The target was a nucleotidyltransferase domain-containing protein from Cysteiniphilum, possibly just one domain of it: MLLRDKDHKLLVVLANNTIKTPCEIWVYGSRVDGSAHEASDLDLVIRSHDLKPLHTSELQAFKEAIQISNIPILVQVLDWARIPKVFHENILKRYAILKPLS

The starting design was a 70-residue minibinder: SEERKKELEKIIMKLYNLYAQNKVTLELIDEMKKSAKKLYEKDPEDEVMANHYNFFLDIYAKAKRQIARQ

In silico complex, binder last:
């Protein structure tokens, strides 16, 4: 229910190909809180190693790579450094690691 | 200003909570969008305000899709 293995593996490959800054990628939202269904959005947040903003070109390249892929669900991608700190508290309540730091 | 940043954060969290509870309506979120835009326009060169407004727009888009699926 959370994510098909092949989509998970593909997302890691796409991230590695487009984001050169060391980072971790987390899943939050419905796919980690038990309320998701097969067509639910996949909510991702990227956390650079130093927690500074990612270069917009890296973020955009990752989003574009996802857009042209065969992943059959809508994937939202956020930059941890560019969302309000109050929302960090929300994500920290429940998340899963899609891509460990690398 | 710090006051406007906090006000926009409150609008963001209100929208997200409504979205998460499946309680959004187009009338409500359009009013919230007008308020968020007005706050952003007071500090358009502030990077934090721009980031907050962009995040609001991301949630607004999710809310609109939720409404359309009803």
């Amino acid at each position: 229910m959370l994510l098909r293995d092949k989509d998970h593996k593909l997302l890691v490959v796409l991230a590695n190909n487009t984001i050169k800054t060391p980072c971790e990628i987390w899943v939050y939202g419905s796919r980690v809180d038990g309320s998701a269904h097969e067509a639910s959005d996949l909510d991702l947040v990227i956390r650079s190693h130093d927690l500074k903003p990612l270069h917009t070109s890296e973020l955009q390249a990752f989003k574009e790579a996802i857009q042209i892929s065969n992943i059959p669900i809508l994937v939202q991608v956020l930059d941890w450094a560019r969302i309000p700190k109050v929302f960090h508290e929300n994500i920290l309540k429940r998340y899963a690691i899609l891509k460990p730091l690398s | 200003s710090e006051e406007r940043k906090k006000e926009l954060e409150k609008i963001i969290m209100k929208l997200y909570n409504l979205y998460a509870q499946n309680k959004v309506t187009l009338e409500l979120i359009d009013e919230m969008k007008k308020s968020a835009k007005k706050l952003y326009e007071k500090d358009p060169e502030d990077e934090v305000m721009a980031n907050h407004y962009n995040f609001f727009l991301d949630i607004y888009a999710k809310a609109k899709r939720q409404i359309a699926r009803q």

Binder helices 1 and 3 faced a site with two kinds of surface. Target Leu78, Ile83, Pro84, Val86 and Phe87 formed a hydrophobic patch edged by Arg82, while Asp41 and Asp43 formed an acidic patch near Leu74 and Gln76. All structures and binding outcomes here were computed, not measured.

## D58L

Binder Asp58, on helix 3, only grazed target Gln76 and Leu78. For D58L, binding was predicted to improve. The leucine settled against Leu78, probably a more suitable neighbor for that greasy side chain than a carboxylate. The mutation entered the parent sequence, the best design so far.

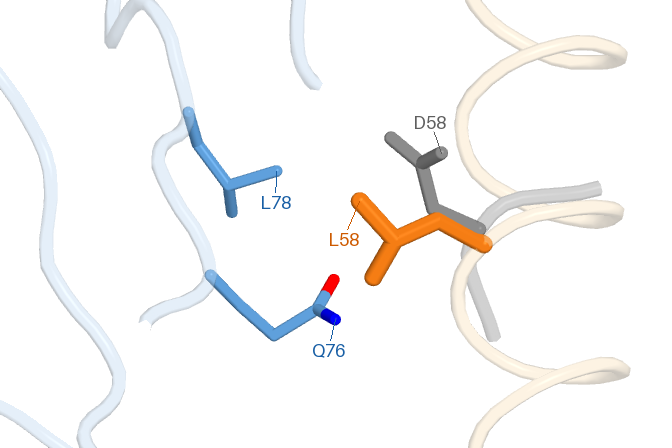
D58L near target Gln76 and Leu78, with the old side chain gray, the new one orange and target residues blue. Only one of the repeated predictions is pictured each time, with dashes for its possible hydrogen bonds; some don't hold up in repeat predictions, and the text doesn't count them.

## R65S

Binder Arg65, further along helix 3, formed a salt bridge with target Asp41 and leaned on Leu74. Next to the parent sequence, R65S was predicted to bind worse. Serine, short and neutral, made no lasting contact, which likely accounted for the loss.

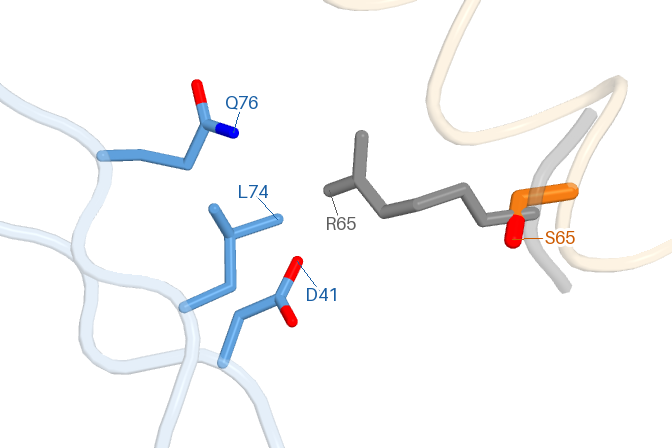
R65S with target Asp41, Leu74 and Gln76.

## F55R

Binder Phe55, on helix 3, nestled among target Leu78, Ile83, Pro84 and Phe87. With F55R, predicted binding deteriorated sharply. No reliable bound arrangement emerged, presumably because a charge is costly to bury among these nonpolar residues.

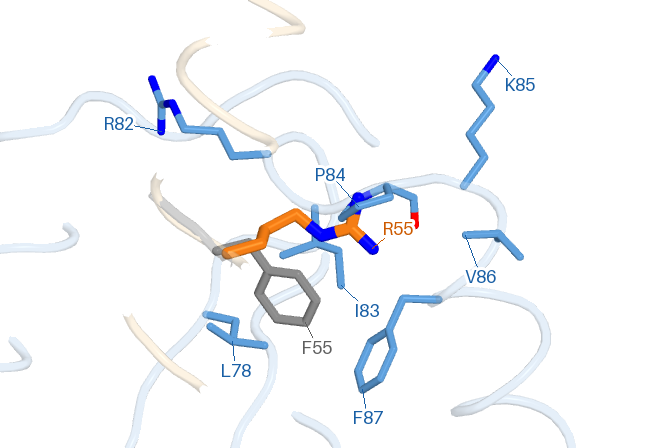
F55R laid onto the earlier design's pose, with target Leu78 and Arg82 through Phe87.

## Y16S

Binder Tyr16, on helix 1, rested against target Phe87. For Y16S, the expected binding was far weaker than the parent sequence's. The complex could not be modeled with confidence, suggesting that Phe87 needed more cover than serine could offer.

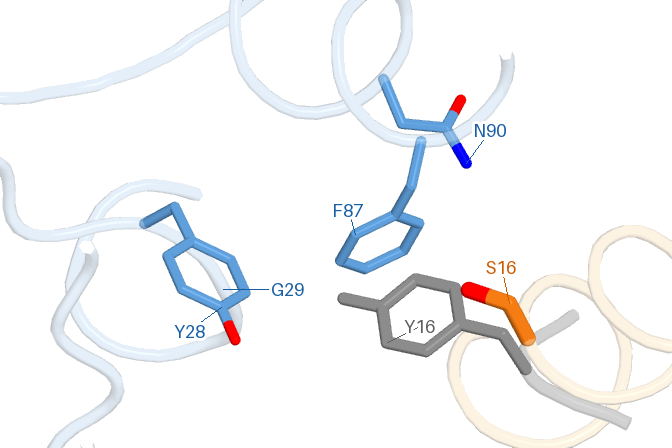
Y16S with target Tyr28, Gly29, Phe87 and Asn90.

## R65D

R65D replaced the binder arginine that reached target Asp41 and Leu74. The predicted consequence was a large loss of binding. Aspartate found no stable partner, and repulsion from Asp41 may explain why it fared worse than serine.

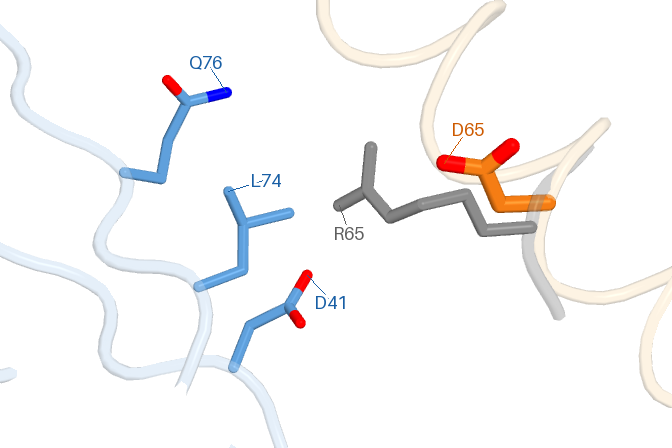
R65D with target Asp41, Leu74 and Gln76.

## R65K

R65K put lysine in place of the same arginine, beside target Asp41 and Leu74. This candidate was predicted to bind far worse than the parent sequence. Lysine kept the salt bridge but not the Leu74 contact, so charge alone seemed insufficient. The contacts did not explain why it did worse than serine.

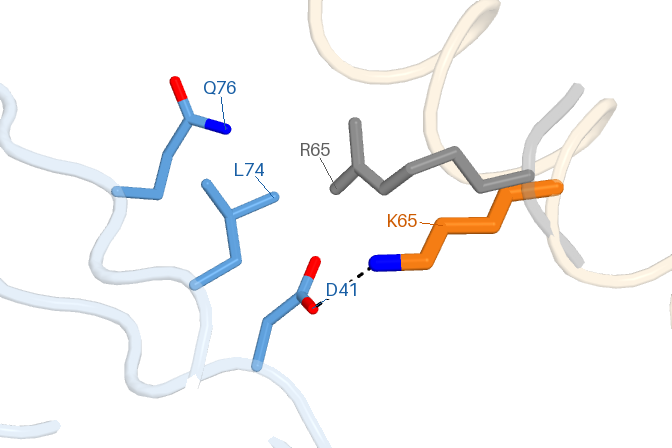
R65K with target Asp41, Leu74 and Gln76.

## Y16L and R69E

Y16L changed the binder tyrosine against target Phe87, and R69E changed a helix 3 arginine that brushed target Ala39 and Asp41. Computed binding fell steeply, and no dependable pose was found. Losing the aromatic ring or adding an acid near Asp41 could each have hurt, but the effects could not be separated.

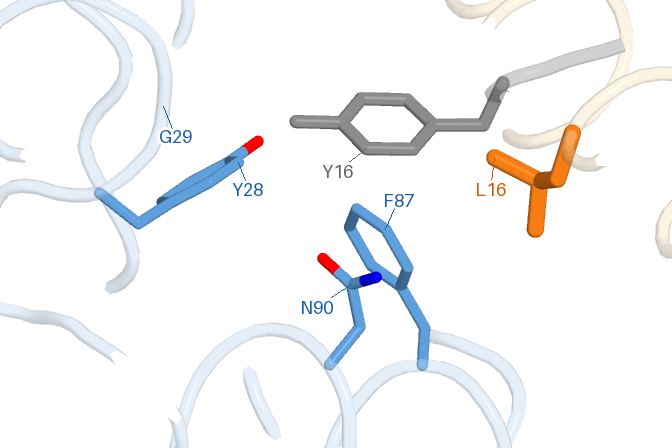
Y16L with target Tyr28, Gly29, Phe87 and Asn90.

## F55M and R69L

F55M altered the binder ring in the hydrophobic patch, while R69L altered the arginine skimming target Ala39 and Asp41. The pair was expected to bind more weakly than the parent sequence. Met55 kept the ring's partners, Leu69 stayed clear of the target, and binder Met13 gained target Asn90. Methionine's flexibility or the lost positive charge may have been responsible.

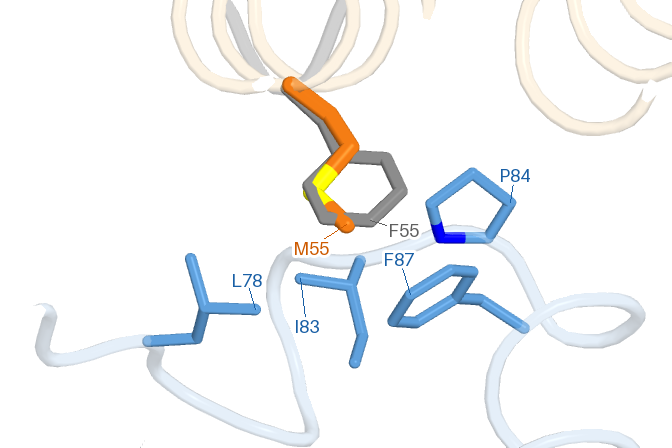
F55M with target Leu78, Ile83, Pro84 and Phe87.

## N51D

Binder Asn51, on helix 3, lay against target Arg82. For N51D, the prediction was improved binding. Aspartate preserved that contact and added a salt bridge, while binder His52 gained target Ile83. Supplying a countercharge with almost no change in shape was the likely benefit, and N51D joined the parent sequence.

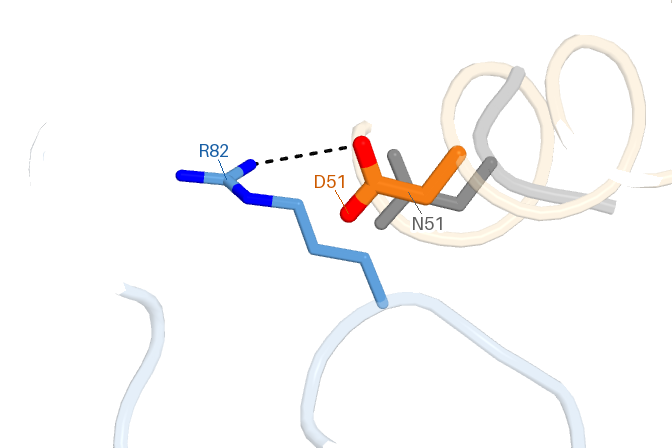
N51D with target Arg82.

## E9A and H52W

E9A changed a binder helix 1 glutamate touching target Pro84 and Val86, and H52W changed a helix 3 histidine touching Ile83 and Pro84. This candidate was predicted to bind better than the parent sequence. Ala9 kept only Pro84, Trp52 kept both partners, and binder Ile12 now reached Pro84. A more hydrophobic enclosure for the proline plausibly helped, though neither mutation could be credited alone. Both were carried forward.

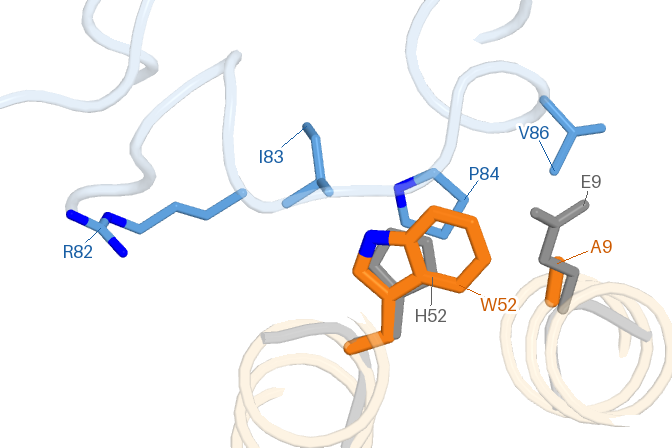
H52W and E9A with target Arg82, Ile83, Pro84 and Val86.

## A20R

Binder Ala20, on helix 1, had no persistent contact with the target. With A20R, predicted binding held about steady. Arginine reached target Gly29 and Ser30, formed a salt bridge with Asp33 and hydrogen-bonded to Ser35. The cost of ordering and desolvating a long side chain may have offset these gains, and the mutation was not kept.

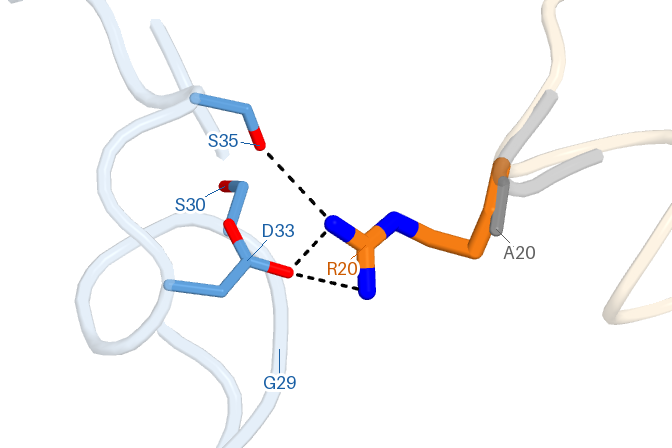
A20R with target Gly29, Ser30, Asp33 and Ser35.

## F55L

F55L returned to the binder ring among target Leu78, Ile83, Pro84 and Phe87. Expected binding was on par with the parent sequence's. Leucine retained these partners. Binder Tyr16 gained target Tyr28 and Asn90, and binder Ile59 gained Phe87, while binder Ile12 lost Pro84. Nonpolar bulk apparently sufficed without aromaticity, but the parent sequence kept Phe55.

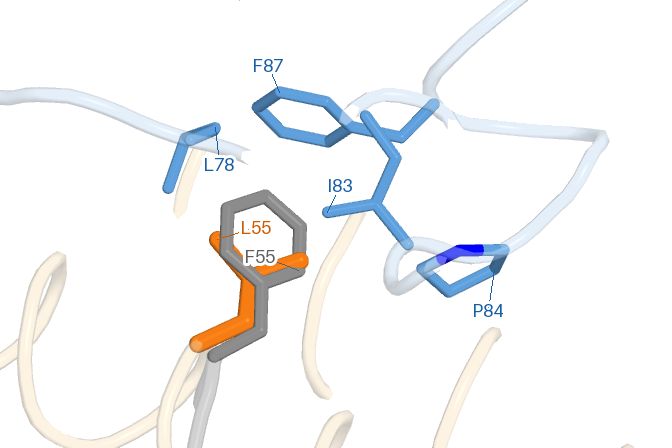
F55L with target Leu78, Ile83, Pro84 and Phe87.

## D51N and K62R

D51N reverted the binder aspartate paired with target Arg82, and K62R replaced the helix 3 lysine bridging target Asp41 and Asp43. The predicted result was poorer binding. Asn51 still touched Arg82, with a hydrogen bond instead of the salt bridge. Arg62 held both aspartates and added a hydrogen bond to target Gln76. Given the earlier N51D result, the reversion was the likelier cause, though K62R was never tested alone.

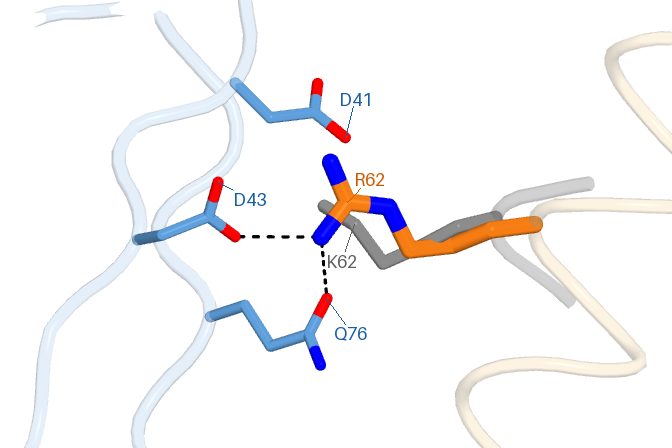
K62R with target Asp41, Asp43 and Gln76.

## F55S

F55S put serine where the binder ring met target Leu78, Ile83, Pro84 and Phe87. This candidate was predicted to bind worse than the parent sequence. Serine gave up those contacts and hydrogen-bonded to the backbone of target Arg82. Binder Ile12, Tyr16 and Leu58 found new contacts, but binder Lys62 lost its salt bridge to Asp41. The rearrangement apparently could not make up for an underfilled hydrophobic patch.

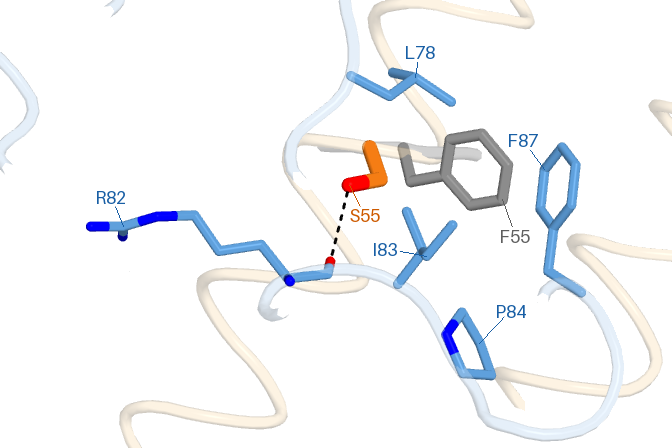
F55S with target Leu78, Arg82, Ile83, Pro84 and Phe87.

## L26Q

Binder Leu26, on helix 2, did not engage the target. With L26Q, computed binding was essentially unchanged. Glutamine also stayed off the interface, which probably explained the indifference, and the parent sequence kept leucine.

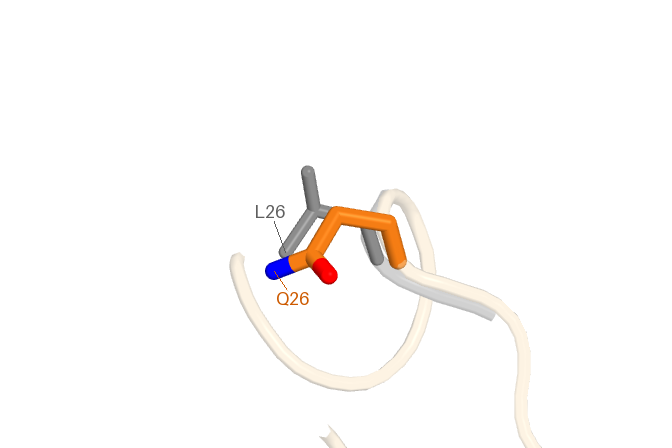
L26Q, with no target residue near enough to draw.

## K62E

Binder Lys62 formed salt bridges with target Asp41 and Asp43. For K62E, the expected binding was much weaker than the parent sequence's. Glutamate lost the bridges and sat close to Asp41, most likely turning attraction into repulsion.

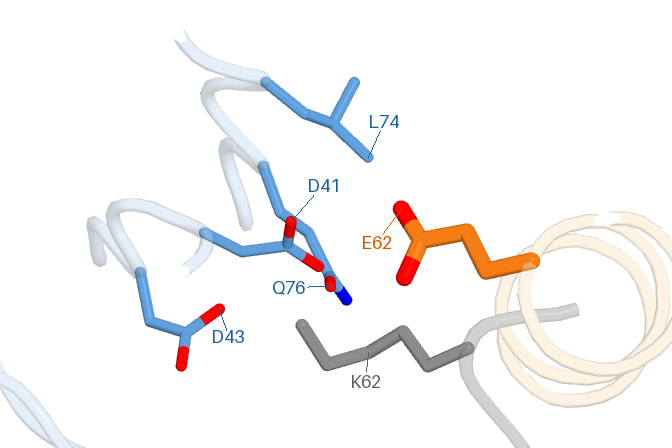
K62E with target Asp41, Asp43, Leu74 and Gln76.

## V24A

Binder Val24 lay in a loop, without sustained target contact. The prediction for V24A was about the same binding as before. Alanine was likewise out of contact, so the interface presumably had little to gain or lose, and the mutation was not retained.

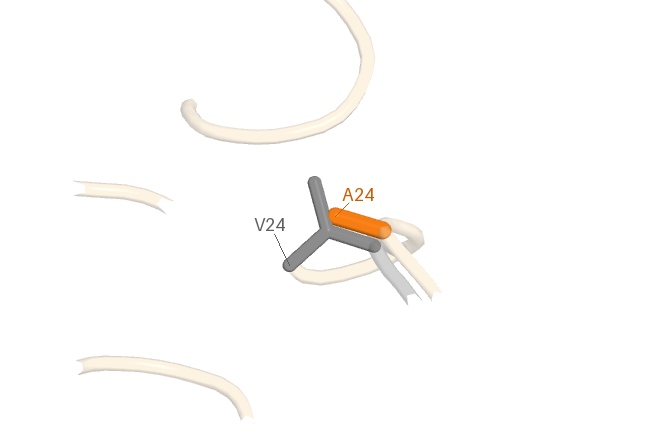
V24A, with no target residue near enough to draw.

## What the target wanted

The best design carried E9A, N51D, H52W and D58L, had a confidently modeled interface, and was predicted to bind far better than the start: SEERKKELAKIIMKLYNLYAQNKVTLELIDEMKKSAKKLYEKDPEDEVMADWYNFFLLIYAKAKRQIARQ

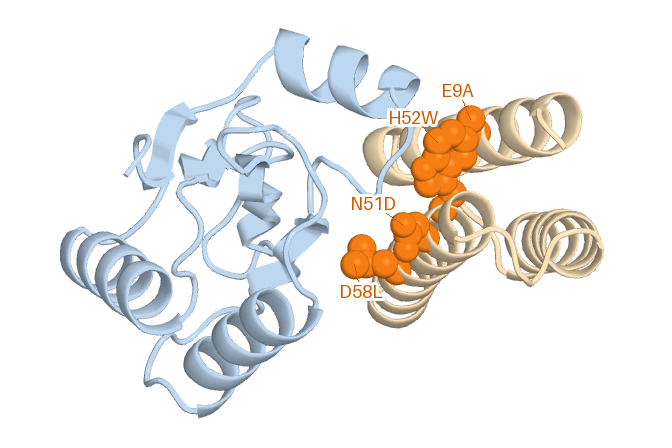
The final complex, with the target pale blue, the binder pale orange and side chains that differ from the start as orange spheres.

The predictions favored nonpolar cover over the target's hydrophobic patch: phenylalanine or leucine at binder position 55, leucine at 58 against Leu78, and tyrosine at 16 against Phe87. Ala9 and Trp52, favored as a pair, surrounded Pro84 along with Ile12, while Met13 covered Val86, Phe87 and Asn90.

Around that patch they favored complementary charges: binder Asp51 for target Arg82, Lys62 for Asp41 and Asp43, and specifically arginine at 65 for Asp41. They disfavored acids at binder positions 62 and 65, serine or lysine at 65, arginine or serine at 55, and serine at 16. Extra polar contacts from position 20, and the mutations at 24 and 26, brought no predicted advantage.